# Antibody substitutions against a cupin domain-containing protein

The target, a cupin domain-containing protein from Prochlorococcus: MQSTKQWDGNFLPHYPTSNAEITVLRITIPAGVNLPLHTHPVISAGVILQGTLQLTLQDGTTRLFNQGAALIETVNTVHTGKSLGPKDTVVLVFCAGSKHLPTTVQVKTQAL

The starting antibody Fv: VH: QITLKESGPTLVKPTQTLTLTCTVSGFSLTLYHVHWIRQPPGKALEWLGVIMMLGKKKYNAAFMSRLTITKDNSKNQVVLTMNNMDPVDTATYYCARSDIISMALDYWGQGTLVTVSS VL: DIQMTQSPSSLSASVGDRVTITCKASQDVYILLAWYQQKPGKAPKLLIYDATKLQTGVPDRFSGSGYGTDFTFTISSLQPEDIATYFCQQGHEFPTTFGQGTKLEIK

The site spans target strands and loops. Heavy-chain CDR-H2 lies against target Gln58, Asp59 and Gly60, and CDR-H3 meets target Asn34, Thr80 and Lys82. The light chain covers target Lys82, Leu84 and their surroundings. Numbering is sequential along each chain and follows no antibody scheme.

All structures and outcomes here are computed predictions, not measurements. Each step is compared with the baseline, the best design so far.

## Heavy-chain Met52Phe

Problem: Heavy-chain position 52 lies in CDR-H2. What happens when its flexible methionine becomes an aromatic ring?

Solution: Met52Phe ranks higher and becomes the baseline. Methionine rests against target Gly60, whereas phenylalanine also reaches Asp59. A flat ring may suit the backbone exposed around a glycine. Heavy-chain Met53, Ile100 and Ile101 also gain contacts with target Gln58, Leu57 and Gly81, respectively.

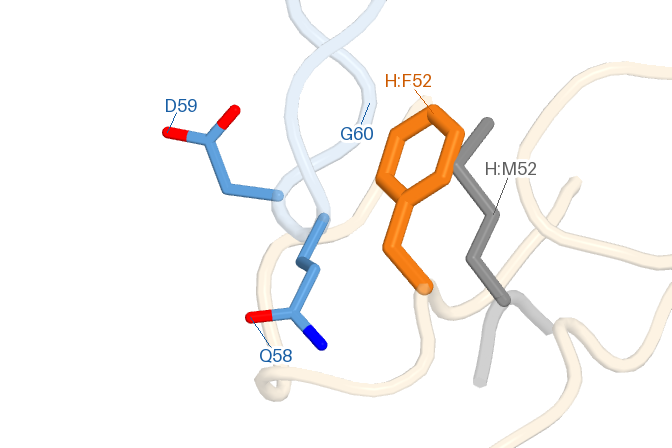
Heavy-chain Met52Phe, with the old side chain gray, the new one orange, and target Gln58, Asp59 and Gly60 blue. Here and below, any dashes link polar atoms that lie close in one sampled model; the text goes by what most predictions agree on, which may be fewer bonds.

## Light-chain Leu32Val

Problem: How does a shorter hydrophobic side chain fare at this CDR-L1 position?

Solution: Leu32Val ranks about the same, so the baseline stays. Leucine packs against target Lys82 and Leu84, which valine only grazes. Light-chain Lys53 loses its packing against target Gly32, while light-chain Asp50 gains a hydrogen bond to target Asn34, perhaps offsetting the losses.

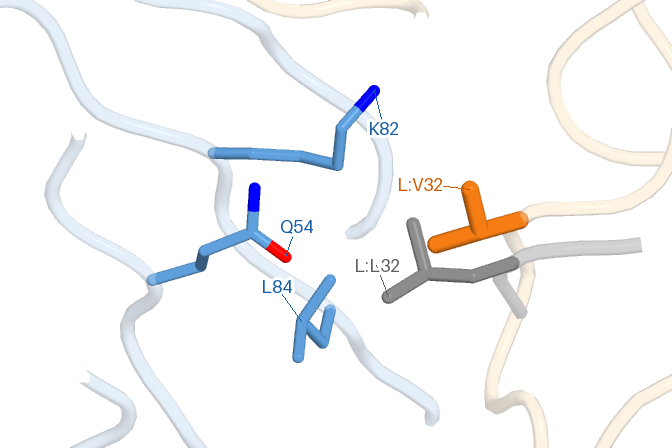
Light-chain Leu32Val beside target Gln54, Lys82 and Leu84.

## Light-chain Ile31Asn

Problem: What follows when the neighboring CDR-L1 residue turns polar?

Solution: Ile31Asn ranks roughly level with the baseline and is not kept. Both side chains touch target Leu84, and asparagine adds a hydrogen bond to its backbone. Heavy-chain Ile101 loses contact with target Asn34. That loss, or the cost of stripping water from an amide, may cancel the gain.

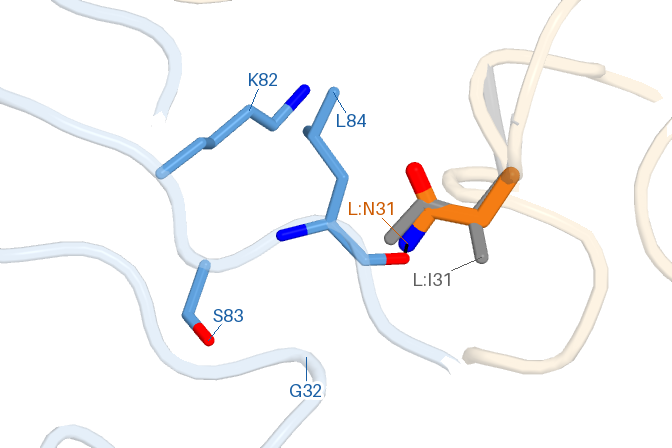
Light-chain Ile31Asn with target Gly32, Lys82, Ser83 and Leu84.

## Light-chain Leu32Trp

Problem: How does the design respond to tryptophan at this CDR-L1 position?

Solution: Leu32Trp ranks far lower and is dropped. Leucine fits against target Lys82 and Leu84, but the variant has no reliably predicted binding arrangement. The indole ring is plausibly too large for the space.

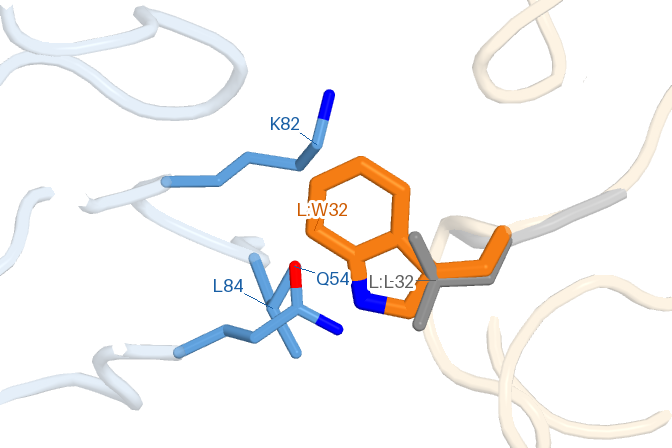
Light-chain Leu32Trp laid onto the earlier design's pose, with target Gln54, Lys82 and Leu84.

## Light-chain Asp50Glu

Problem: This CDR-L2 substitution keeps the negative charge and adds a methylene group. Where does it rank?

Solution: Asp50Glu ranks far lower, and aspartate stays. The baseline has a salt bridge from this aspartate to target Lys82, while the variant cannot be placed with confidence. Charge alone seems insufficient: the longer side chain may hold its carboxylate out of position.

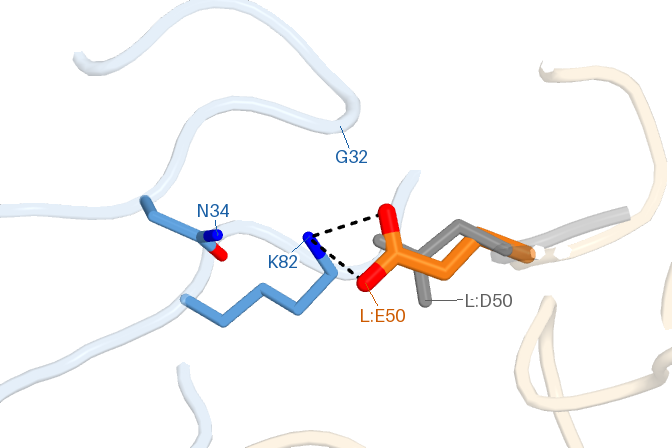
Light-chain Asp50Glu near target Gly32, Asn34 and Lys82.

## Heavy-chain Phe52Ala + light-chain Ile31Leu + Asp50Tyr

Problem: What comes of changing CDR-H2, CDR-L1 and CDR-L2 together?

Solution: The combination ranks far lower and is discarded. Its predicted complex is uncertain. In the baseline, heavy-chain Phe52 covers target Asp59 and Gly60, light-chain Ile31 touches target Leu84, and light-chain Asp50 pairs with target Lys82. Losing either the ring or the charge could hurt, but the effects cannot be separated.

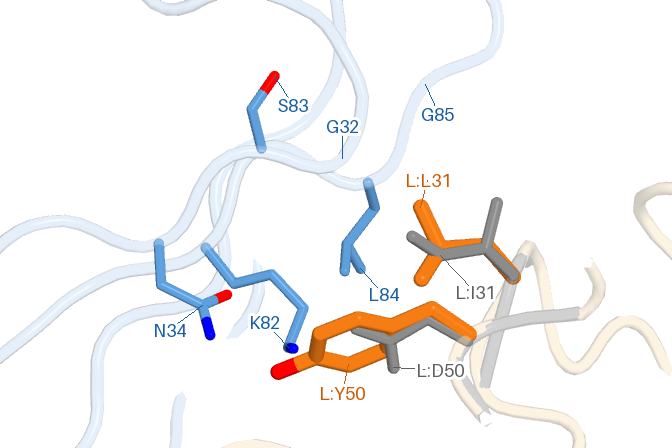
Light-chain Ile31Leu + Asp50Tyr laid onto the earlier design's pose, with target Gly32, Asn34, Lys82 and Leu84.

## Heavy-chain Tyr32Phe + Lys56Gly + Ile100Thr

Problem: Each heavy-chain CDR receives a substitution. How does the set compare?

Solution: It ranks far lower, leaving the baseline in place. Heavy-chain Tyr32 has no stable target contact, but heavy-chain Lys56 forms a salt bridge with target Asp59, and heavy-chain Ile100 nestles among target Leu37, Leu57, Gln58 and Thr80. The variant yields no trustworthy pose. Removing the charge and putting a smaller, polar residue in a packed spot are both possible causes.

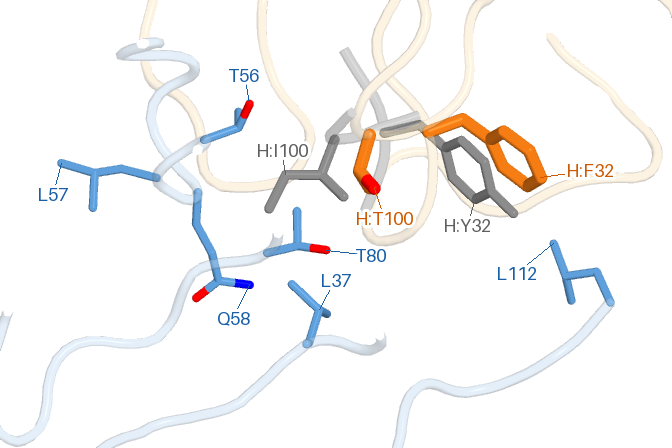
Heavy-chain Ile100Thr + Tyr32Phe with target Leu37, Thr56, Leu57, Gln58, Thr80 and Leu112.

## Light-chain Asp50Gln

Problem: What does a neutral amide do in place of the CDR-L2 acid?

Solution: Asp50Gln ranks far lower and is set aside. Glutamine can form hydrogen bonds but cannot reproduce the salt bridge to target Lys82. The prediction settles on no dependable arrangement, so its contacts are unknown.

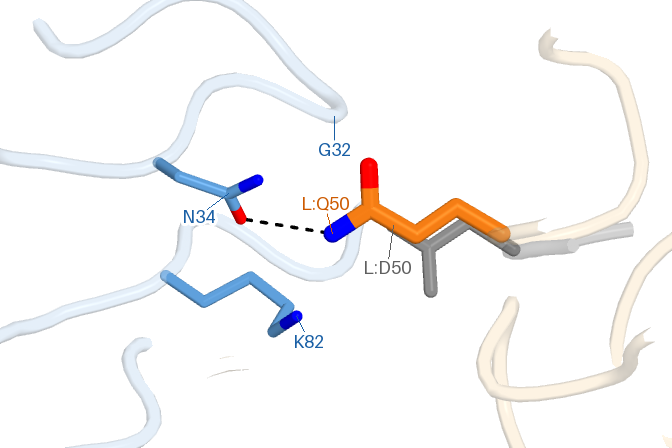
Light-chain Asp50Gln beside target Gly32, Asn34 and Lys82.

## Heavy-chain Ile100Leu + Ile101Phe + Ser102Asn

Problem: CDR-H3 receives a differently branched side chain, a ring and an amide. What is the result?

Solution: The trio ranks higher and is carried forward as the baseline. Heavy-chain Leu100 retains target Leu37, Gln58 and Thr80 but gives up Leu57. Heavy-chain Phe101 still touches target Asn34 and Thr80, and trades packing against Gly81 and Lys82 for a backbone hydrogen bond to Lys82.

Heavy-chain Asn102 brushes target Lys82, where serine had no lasting contact, and light-chain Leu32 stops touching that lysine. The loop may fit better overall, though no single substitution can take the credit.

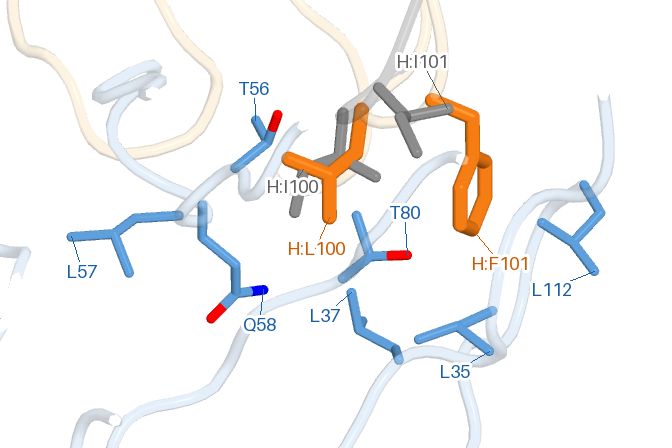
Heavy-chain Ile101Phe + Ile100Leu with target residues including Leu35, Leu37, Leu57, Gln58 and Thr80.

## Light-chain Asp50Ile

Problem: With CDR-H3 altered, how does a hydrophobic residue fare in CDR-L2?

Solution: Asp50Ile ranks far lower and is not adopted. No convincing complex emerges. Isoleucine offers target Lys82 neither charge nor a side-chain hydrogen bond, so the missing salt bridge is a likely cause.

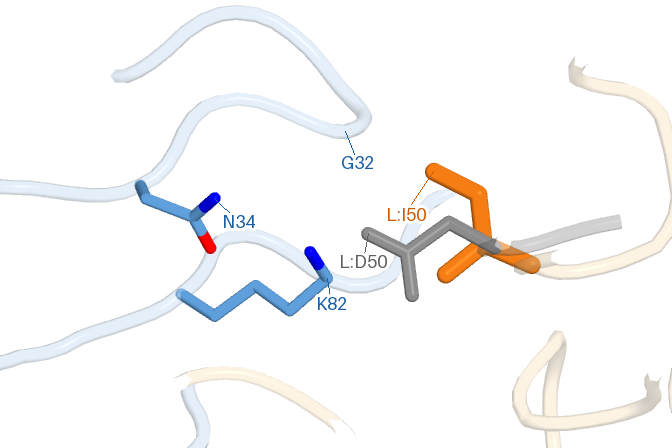
Light-chain Asp50Ile near target Gly32, Asn34 and Lys82.

## Light-chain Asp50Gln with the altered CDR-H3

Problem: Where does glutamine rank on the present baseline?

Solution: Again Asp50Gln ranks far lower, and aspartate remains. This time glutamine is modelled touching target Lys82 and hydrogen bonding to it and to the target Gly32 backbone. Heavy-chain Lys56 and Asn102 add hydrogen bonds to target Thr61 and Lys82, respectively. These extra bonds apparently cannot replace a well-placed charge pair.

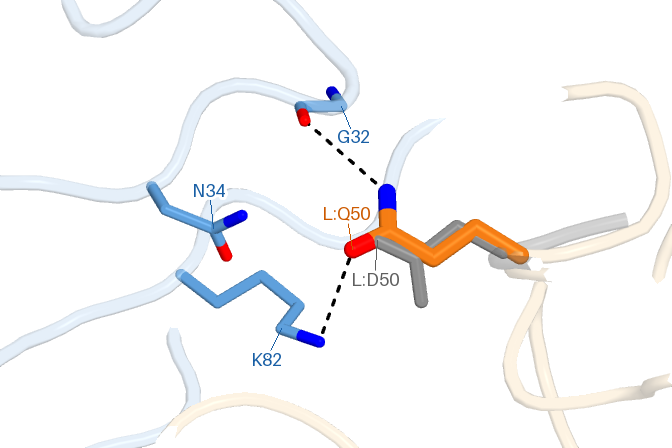
Light-chain Asp50Gln with target Gly32, Asn34 and Lys82.

## Heavy-chain Tyr32Leu + Met53Asn + Leu100Asn

Problem: What happens when CDR-H1 loses a ring while CDR-H2 and CDR-H3 each gain an amide?

Solution: This set ranks lower, so the baseline holds. Heavy-chain position 32 still lacks a steady contact. Heavy-chain Asn53 only skims target Gln58, where methionine packed, and heavy-chain Asn100 keeps target Leu37 but loses Gln58 and Thr80.

Heavy-chain Leu54 also leaves target Asp59, although heavy-chain Phe101 gains target Leu37 and light-chain Leu32 regains target Lys82. Thinner packing around target Gln58 may explain the combined result.

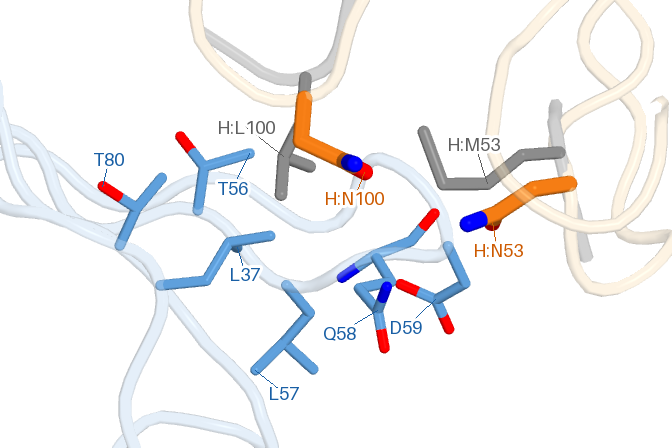
Heavy-chain Leu100Asn + Met53Asn with target Leu37, Thr56, Leu57, Gln58, Asp59 and Thr80.

## Light-chain Gly91Val

Problem: What is the effect of replacing a CDR-L3 glycine with a branched residue?

Solution: Gly91Val ranks higher and gives the new baseline. Neither residue steadily touches the target, so direct contacts do not explain this. Heavy-chain Lys56 gains a hydrogen bond to target Thr61, heavy-chain Phe101 reaches target Leu37, and heavy-chain Leu100 loses target Thr80. Valine might stiffen its loop or support neighboring CDR-H3.

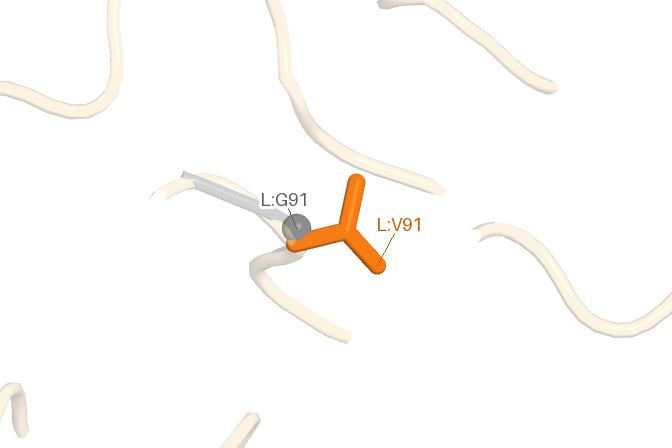
Light-chain Gly91Val, with no target residue close enough to draw.

## Heavy-chain Leu31Gly

Problem: Does removing this CDR-H1 side chain change the ranking?

Solution: Leu31Gly leaves the rank essentially unchanged and is not retained. Leucine touches target Leu112, while glycine makes no persistent contact. This contact with the very end of the target chain probably contributes little.

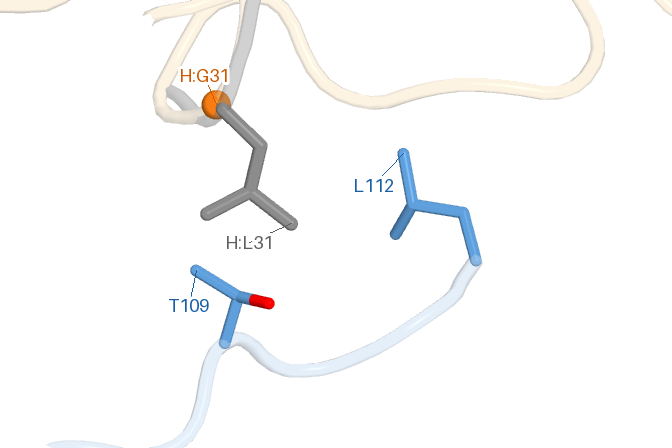
Heavy-chain Leu31Gly near target Thr109 and Leu112.

## Light-chain Leu32Phe

Problem: How does phenylalanine, smaller than tryptophan, fare in CDR-L1?

Solution: Leu32Phe ranks far lower, and the baseline stands. Leucine lies against target Leu84, whereas the variant's placement is unreliable. Since valine is tolerated and both aromatics rank poorly, limited room is a reasonable inference.

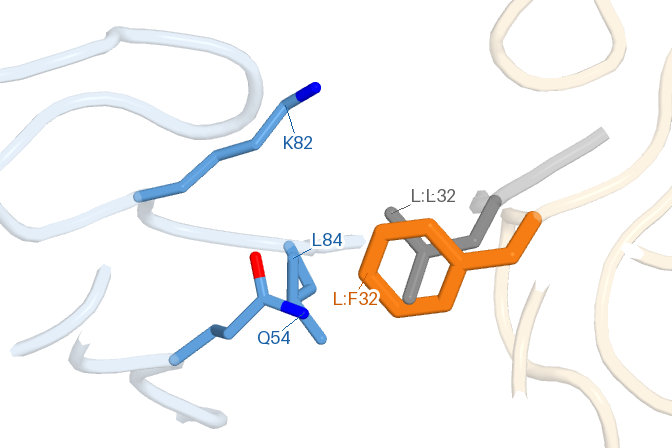
Light-chain Leu32Phe beside target Gln54, Lys82 and Leu84.

## What this target wants from a binder

The best design carries heavy-chain Met52Phe + Ile100Leu + Ile101Phe + Ser102Asn and light-chain Gly91Val. It ranks far higher than the start, with a confidently predicted interface.

Its sequence: VH: QITLKESGPTLVKPTQTLTLTCTVSGFSLTLYHVHWIRQPPGKALEWLGVIFMLGKKKYNAAFMSRLTITKDNSKNQVVLTMNNMDPVDTATYYCARSDLFNMALDYWGQGTLVTVSS VL: DIQMTQSPSSLSASVGDRVTITCKASQDVYILLAWYQQKPGKAPKLLIYDATKLQTGVPDRFSGSGYGTDFTFTISSLQPEDIATYFCQQVHEFPTTFGQGTKLEIK

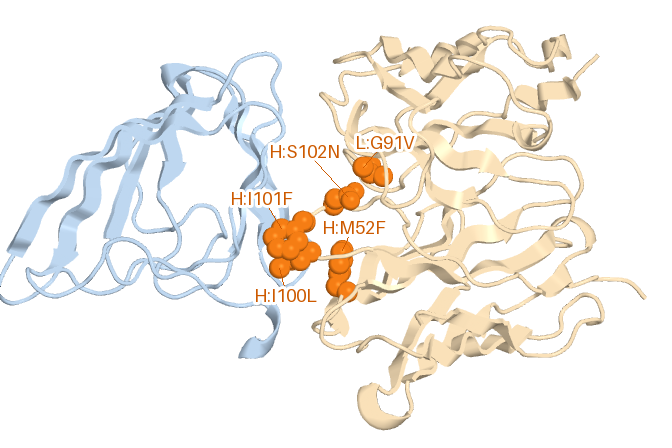
The final complex, with the target pale blue, the binder pale orange and side chains that differ from the start as orange spheres.

On the light chain, the predictions favor aspartate at position 50, paired with target Lys82, and a modest aliphatic residue at 32, near target Leu84. Light-chain Tyr30 and Ile31 also cover that leucine, while light-chain Lys53 and Tyr67 hydrogen bond to the target backbone. Light-chain Val91 appears to help indirectly.

On the heavy chain, they favor a ring at 52 over target Asp59 and Gly60. Combined substitutions also suggest hydrophobic residues at heavy-chain 53, 100 and 101, against the patch around target Leu37, Gln58 and Thr80, and keeping heavy-chain Lys56. Position 31 on each chain tolerates some change.

The predictions argue against lengthening or neutralizing light-chain Asp50, against aromatics at light-chain 32 and, less certainly, against small polar residues at heavy-chain 53 and 100.